The target was a CRP/FNR family transcription regulator from Bacillaceae.

Target sequence: MNKLRLLSEISLFEEMPDHKLKEIDMITQMTTVKKGTLIYTPDTPVEVLYFLKQGQVRLYRVNEEGKQFTIDVLVDGNLFGETSSLSLSDDSTYAEAMTDSYICIVKQENMEAFLEDNPATALRLISLLTERLKELQNFSEKMALSDVKH

Starting minibinder sequence: DDDDDDDDDDDDRRRRKKELAERLEKVFKKFKDIAEELFEELFDRLLKAIERGEIDDDAIIELFMFAEIAKIMLFAHYIYVTAMRVLNR

Predicted complex (target, then binder):
């Protein structure tokens, strides 16, 4: 398995020179998760970033009766996870693989150090987060349209 | 003569940092515009649902989406400030 080639195919790291890809290789883990795997739960300390290279991941929360509320479905190229330890105790969010998925895992502290050494990465990170906002906006608009009565 | 090469390298480095900072400001402004629009839209719908006492499943999803957007905004702001601190050094 050529991890460097797989890293170069991730949009976040696209067009990086080989020496940068080797730095990323040292701070990342590439892994597969099976359909139905809980990538994280509210009880799991989440101080990592996930990049979804291939697959589908559902973000949902659960109320007191155990009812699930899907808030997002992540697809290829989406960035997710927690980057602040302050959000650990009351975050009721689950991340579940809806398909066999391939993810890149980076500890928060390693991404922060990488960003300080490689500030150009901020362009791609913010662009990925903008795409997340657009996806949430589309989801929100579909909900609003279903409520409209003529 | 060799000192000129060192000066040219410093000028190129400063120019690339300035260009990167300008691009980052533009990208972050676009992010903020989208985030603020979506945040206001969801907040208004959530507030109206609360005022009417109509807390159905859609209102709950909007509350959770509101929280998720706030997390995304905090993360994007952290990324922006961290990178700009380096670029403005």
């Amino acid at each position: 398995m050529n991890k460097l080639r797989l890293l170069s195919e991730i949009s976040l790291f696209e067009e990086m020179p080989d020496h940068k890809l080797k730095e990323i290789d040292m701070i990342t883990q590439m892994t597969t998760v099976k359909k139905g795997t809980l990538i994280y739960t509210p009880d799991t300390p989440v101080e990592v970033l996930y990049f979804l290279k291939q697959g589908q991941v559902r973000l949902y929360r659960v109320n007191e009766e155990g009812k699930q509320f899907t808030i997002d479905v992540l697809v290829d190229g989406n960035l997710f996870g927690e980057t602040s330890s302050l959000s650990l105790s009351d975050d009721s969010t689950y991340a579940e693989a809806m398909t066999d998925s391939y993810i890149c895992i980076v500890k928060q502290e390693n991404m922060e150090a990488f960003l300080e050494d490689n500030p150009a990465t901020a362009l791609r990170l913010i662009s990925l987060l903008t795409e997340r906002l657009k996806e949430l906006q589309n989801f929100s608009e579909k909900m609003a349209l279903s409520d409209v009565k003529h | 003569d060799d000192d000129d090469d060192d000066d040219d390298d410093d000028d190129d480095r400063r120019r690339r940092k300035k260009e990167l900072a300008e691009r980052l400001e533009k990208v972050f402004k676009k992010f903020k515009d989208i985030a603020e629009e979506l945040f206001e839209e969801l907040f208004d719908r959530l507030l109206k649902a609360i005022e009417r006492g109509e807390i159905d499943d859609d209102a709950i999803i909007e509350l959770f989406m509101f929280a998720e957007i706030a997390k995304i905004m905090l993360f994007a702001h952290y990324i922006y400030v961290t990178a700009m601190r380096v670029l403005n050094r």

All structures and binding effects described here were predicted by computation, not measured.

## Mutant 1

Y78Q replaced a tyrosine on the binder's second helix that lay against target E112. The mutant scored above the starting design and became the reference. The glutamine hydrogen-bonded to E112, and binder F75 gained contact with target E82. A flexible amide may have suited this polar patch better than a bulky ring.

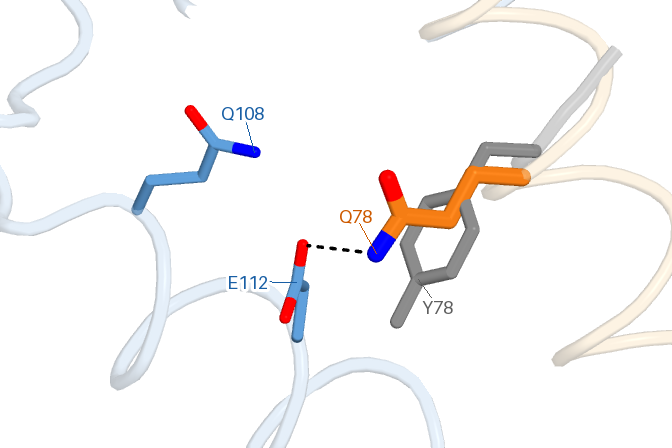
Y78Q near target Q108 and E112, with the old side chain in gray, the new one in orange and target residues in blue. Only one of the repeated predictions is pictured each time, with dashes for its possible hydrogen bonds; the discussion ignores those that don't recur across predictions.

## Mutant 2

On the binder's first helix, E41M removed a glutamate that hydrogen-bonded to target Q137 but sat near the like-charged E141. The mutation was predicted to be tolerated, with no advantage, and was not kept. Methionine only grazed target Q137 and S140, so relief of repulsion may have offset the lost bond.

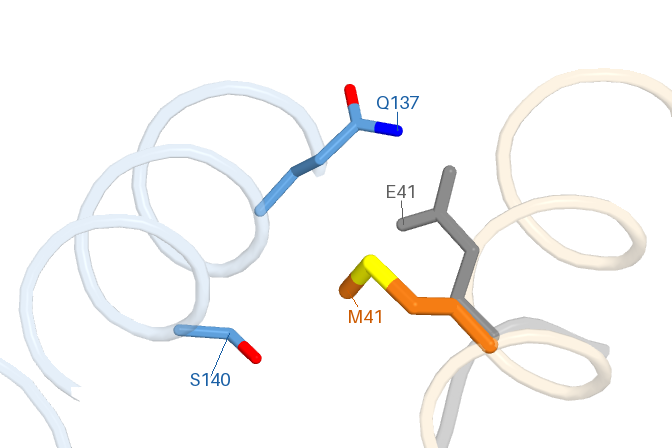
E41M beside target Q137 and S140.

## Mutant 3

Binder K30, whose positive charge lay close to target K134, was mutated in K30R. The mutant ranked level with the reference, which stayed in place. Arginine found no lasting partner, and binder E41 lost its bond to target Q137. Exchanging one cation for another apparently mattered little here.

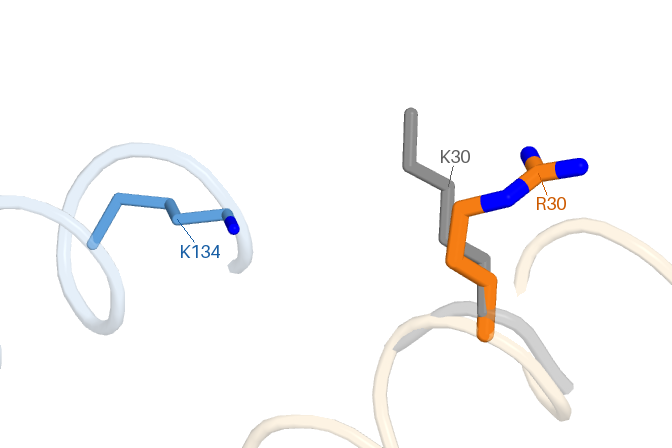
K30R with target K134.

## Mutant 4

A67Q lengthened a second-helix residue that had no consistent contact with the target. It was computed to be neutral and was set aside. The glutamine hydrogen-bonded to target R61, but binder E41 and R85 lost polar links to target Q137 and E116, possibly cancelling any gain.

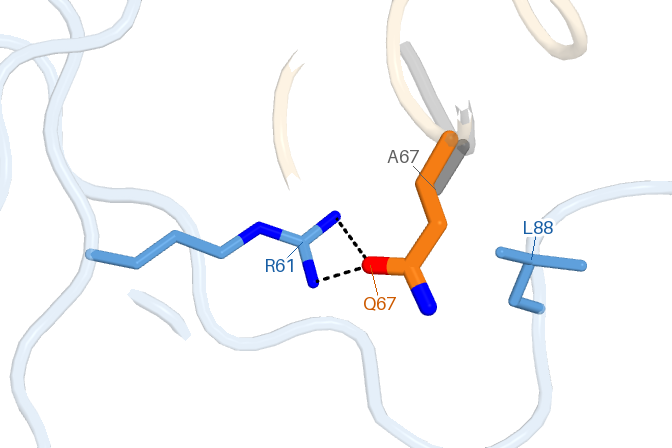
A67Q near target R61 and L88.

## Mutant 5

L24I altered a first-helix leucine resting on target A122 and L123. The mutant scored alongside the reference and did not replace it. Isoleucine kept both contacts, suggesting that this hydrophobic patch accepted either shape.

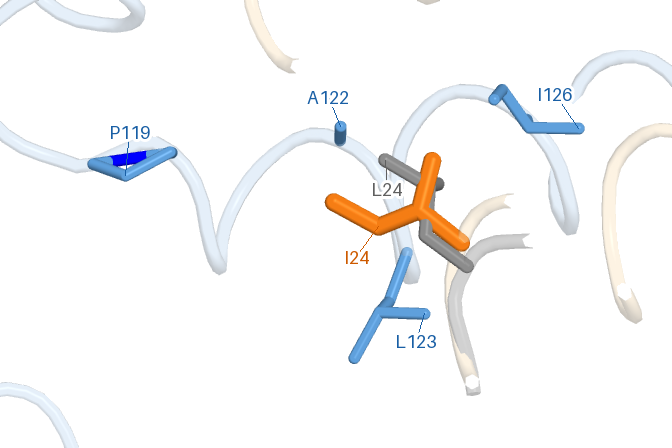
L24I among target P119, A122, L123 and I126.

## Mutant 6

L24I was next combined with R45Y and L87F. In the reference, binder L24 touched target A122 and L123, R45 hydrogen-bonded to target S140, and L87 met target P119. The combination was predicted to be tolerated, leaving the reference unchanged. I24 additionally reached P119, F87 stayed against it, and Y45 leaned on target A144. Binder E62 now bonded to S140, perhaps compensating for the arginine.

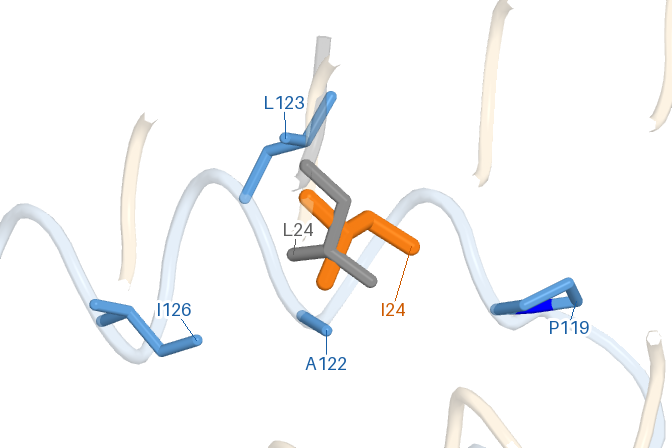
L24I in the triple mutant, with target P119, A122, L123 and I126.

## Mutant 7

E41R, Q78N and I79L were made together. Binder E41 and Q78 had hydrogen-bonded to target Q137 and E112 respectively, while I79 nestled among target L115, A122, L125 and I126. The mutant ranked about equal to the reference and was not retained. R41 formed a salt bridge with target E141, but the shorter N78 scarcely reached target Q108 and E112, and L79 kept only L125 and I126. Better charge pairing may have balanced poorer fit.

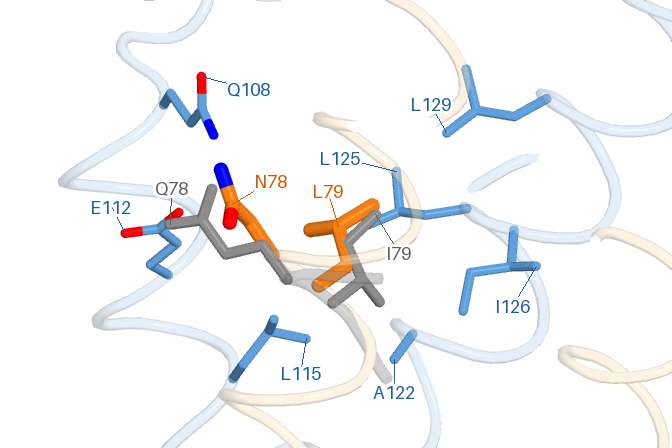
I79L and Q78N with target Q108, E112, L115, A122, L125, I126 and L129.

## Mutant 8

This mutant carried L42Q, F64E and F75Y. Binder L42 had brushed target S140, F64 had covered target R61, F69 and I71, and F75 had contacted target L49, E82, Q108 and L129. It scored far below the reference and was discarded.

Q42 hydrogen-bonded to S140, and E64 formed a salt bridge with R61 and a hydrogen bond to target S89. However, E64 lost F69, Y75 left all its former neighbors for target T83, and binder I69 parted from target L133. The new polar bonds probably could not repay the lost hydrophobic packing, although no single mutation could be blamed.

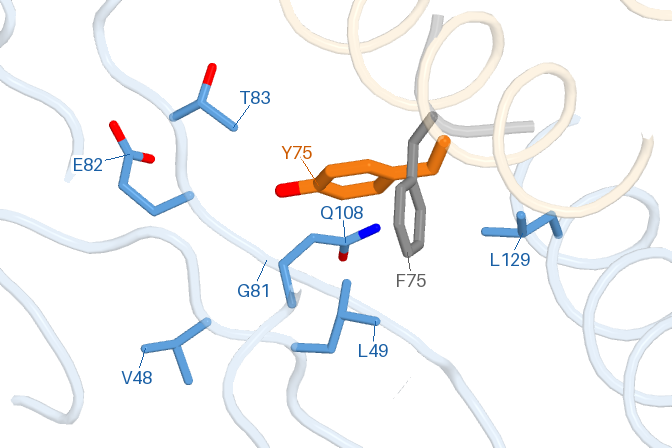
F75Y with target V48, L49, G81, E82, T83, Q108 and L129.

## Mutant 9

F64A, F75L and Q78K changed the same two phenylalanines, at the target's F69/I71 and L49/L129 patches, along with the glutamine bonded to target E112. The set was computed to be neutral and was not adopted. A64 touched only target R61, L75 preserved contact with L49 and L129, and K78 made a salt bridge with E112. Neither ring was indispensable in this combination, which suggested that mutant 8 suffered from more than their removal.

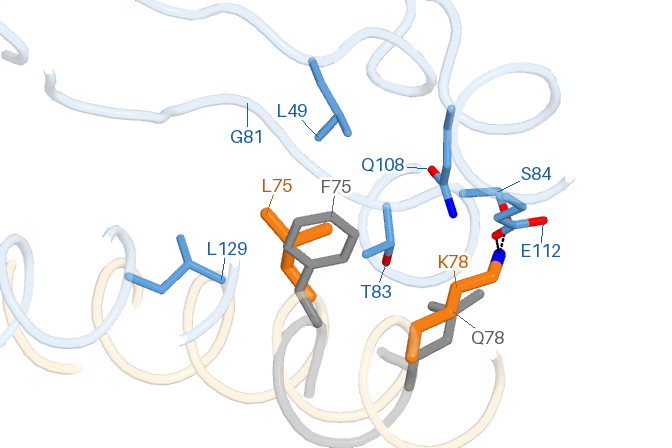
F75L and Q78K with target L49, G81, T83, S84, Q108, E112 and L129.

## Mutant 10

M65Q was combined with A67Q and F75L. Binder M65 had lain against target I71, L136, F139 and S140, A67 had lacked a regular partner, and F75 had touched target L49, E82, Q108 and L129. The combination was predicted to be advantageous and became the reference, with Y78Q carried along.

Q65 still contacted I71 and L136, and now hydrogen-bonded to the I71 backbone and to S140. Q67 bonded to target R61, and L75 held L49 and L129. Binder K71 and Q78 also gained bonds to target T93 and T83 respectively. Adding hydrogen bonds while keeping much of the packing probably helped. A67Q alone and F75L in another combination had brought no gain, which made M65Q a plausible contributor, but it was never tested alone.

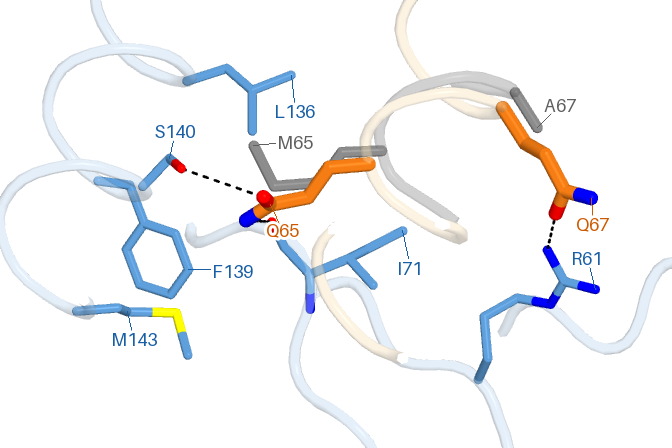
M65Q and A67Q with target R61, I71, L136, F139, S140 and M143.

## Mutant 11

E37L, F64V and A83G were introduced into the new reference, where binder E37 skimmed target Q137, F64 covered target R61, F69 and I71, and A83 met target P119. The mutant ranked lower and was dropped. L37 made no persistent contact, V64 lost F69, and G83 hardly touched P119 or target A122. Since alanine at 64 had been tolerated in mutant 9, losing F69 was an incomplete explanation. Glycine and valine both favor helices less than the residues they replaced, which may have contributed.

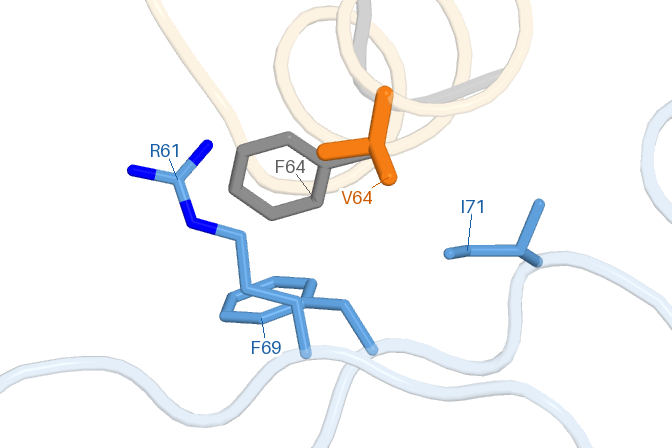
F64V with target R61, F69 and I71.

## Mutant 12

The next mutations were L20V, F64Y and T82I. Binder L20 had touched target P119, A120 and L123, F64 target R61, F69 and I71, and T82 target L115. The mutant scored about the same as the reference, which was retained. V20 kept only A120, Y64 preserved the ring's contacts, and I82 shifted to target E112. Positions 20 and 82, toward one end of the interface, seemed to allow some rearrangement.

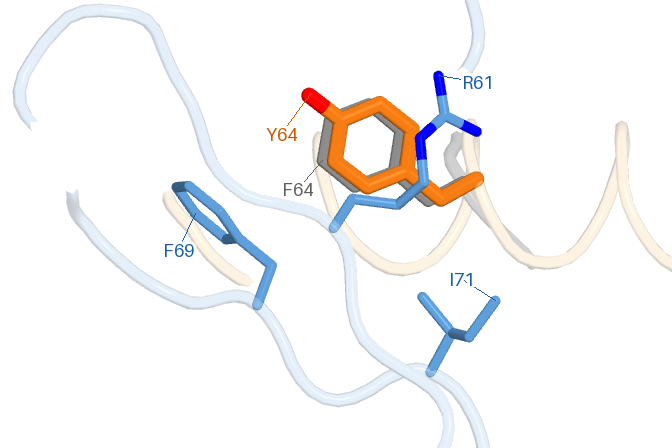
F64Y in the triple mutant, with target R61, F69 and I71.

## Mutant 13

D3F changed an aspartate near the binder's N-terminus that did not engage the target. It was computed to be neutral and was not kept. Phenylalanine likewise found no partner, presumably because the position lay outside the interface.

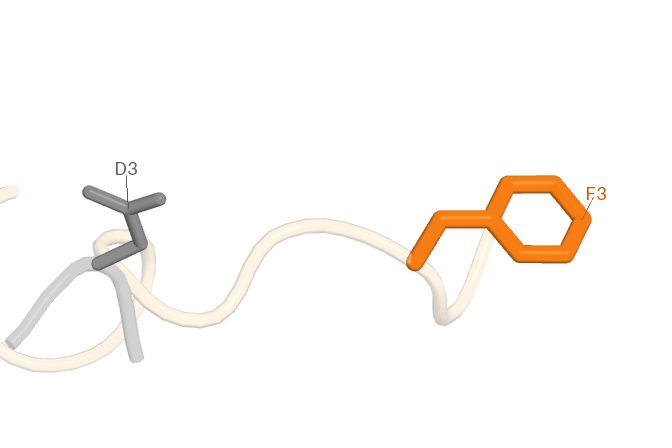
D3F, with the old binder overlaid on the new pose and no target residue close enough to be drawn.

## Mutant 14

F64Y was tested alone, on the ring contacting target R61, F69 and I71. The mutation was predicted to be tolerated but did not displace the reference. Tyrosine kept the same neighbors, and binder L74 gained contact with target S85. The hydroxyl apparently fitted without adding a useful bond.

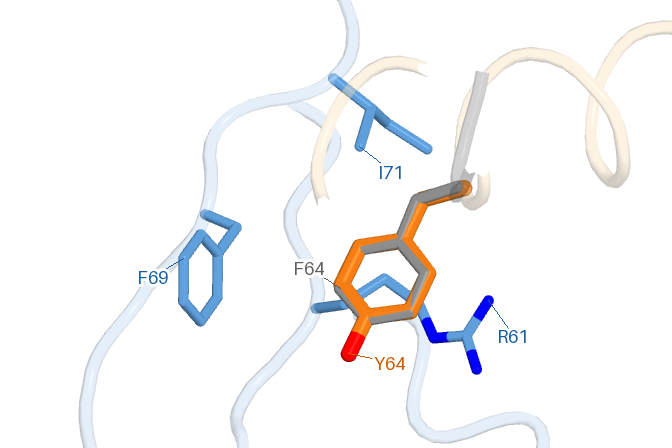
F64Y alone, with target R61, F69 and I71.

## Mutant 15

K48E and L74A accompanied F64Y. Binder K48 had no stable target contact, L74 rested on target L86, and F64 met target R61, F69 and I71. This mutant ranked level with the reference and was not carried forward. E48 remained unengaged, Y64 kept the ring's partners, and A74 still reached L86, suggesting that bulk at 74 was unnecessary.

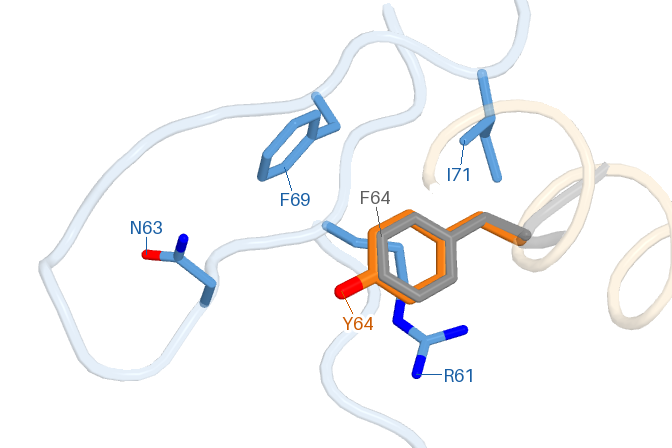
F64Y with target R61, N63, F69 and I71.

## Mutant 16

D58P replaced an aspartate early in the binder's second helix, close to the like-charged target D147. The effect was computed to be neutral, and the reference stood. Proline lay against D147 without the repulsion, and the contacts did not explain why this brought no gain.

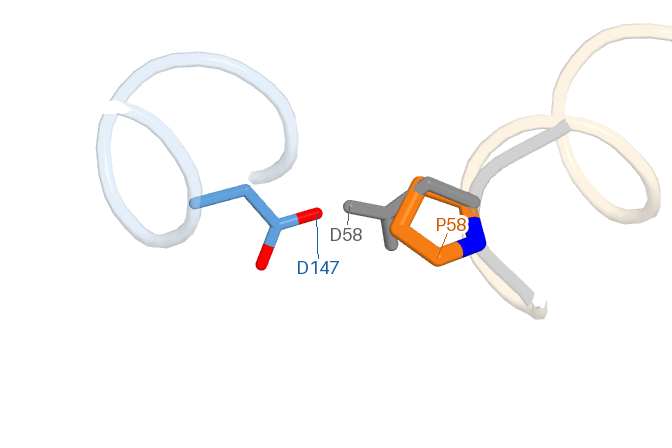
D58P beside target D147.

## The final design

Mutant 10 was the best design overall and ranked higher than the start, with a confidently predicted interface. It carried M65Q, A67Q, F75L and Y78Q.

Final sequence: DDDDDDDDDDDDRRRRKKELAERLEKVFKKFKDIAEELFEELFDRLLKAIERGEIDDDAIIELFQFQEIAKIMLLAHQIYVTAMRVLNR

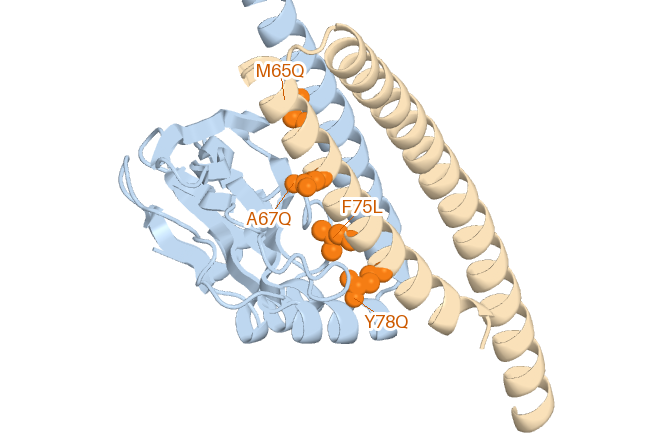
The final complex, with the target in pale blue, the binder in pale orange and side chains that differ from the start as orange spheres.

## What the predictions favored

The modelled interface rested on hydrophobic side chains along both binder helices. Binder L24, V27, F31, I34, L38, I69, I72 and I79 covered the target's helical surface from A122 to L136, while I60, I61 and F64 met target F69. Many of these were never mutated, so their importance was inferred from contacts. Phenylalanine or leucine at binder position 75 maintained packing against target L49 and L129, and phenylalanine or tyrosine served equally at 64.

Around this core, the predictions favored glutamines with polar partners in reach. Binder Q78, the only individually isolated gain, finally bonded to target T83 and Q108. Q65 bridged the target's I71 backbone and S140, and Q67 met target R61, as parts of a favorable combination. Binder D57, E68 and K71 supplied complementary charges to target K67, R132 and the E82/D91 pair respectively.

The predictions argued against trading hydrophobic packing for polar bonds, as in L42Q/F64E/F75Y, and against the E37L/F64V/A83G combination, which thinned contacts and put glycine in a helix. Merely removing like charges at binder positions 41 or 58, or adding a hydrophobic residue away from the target, brought no predicted benefit.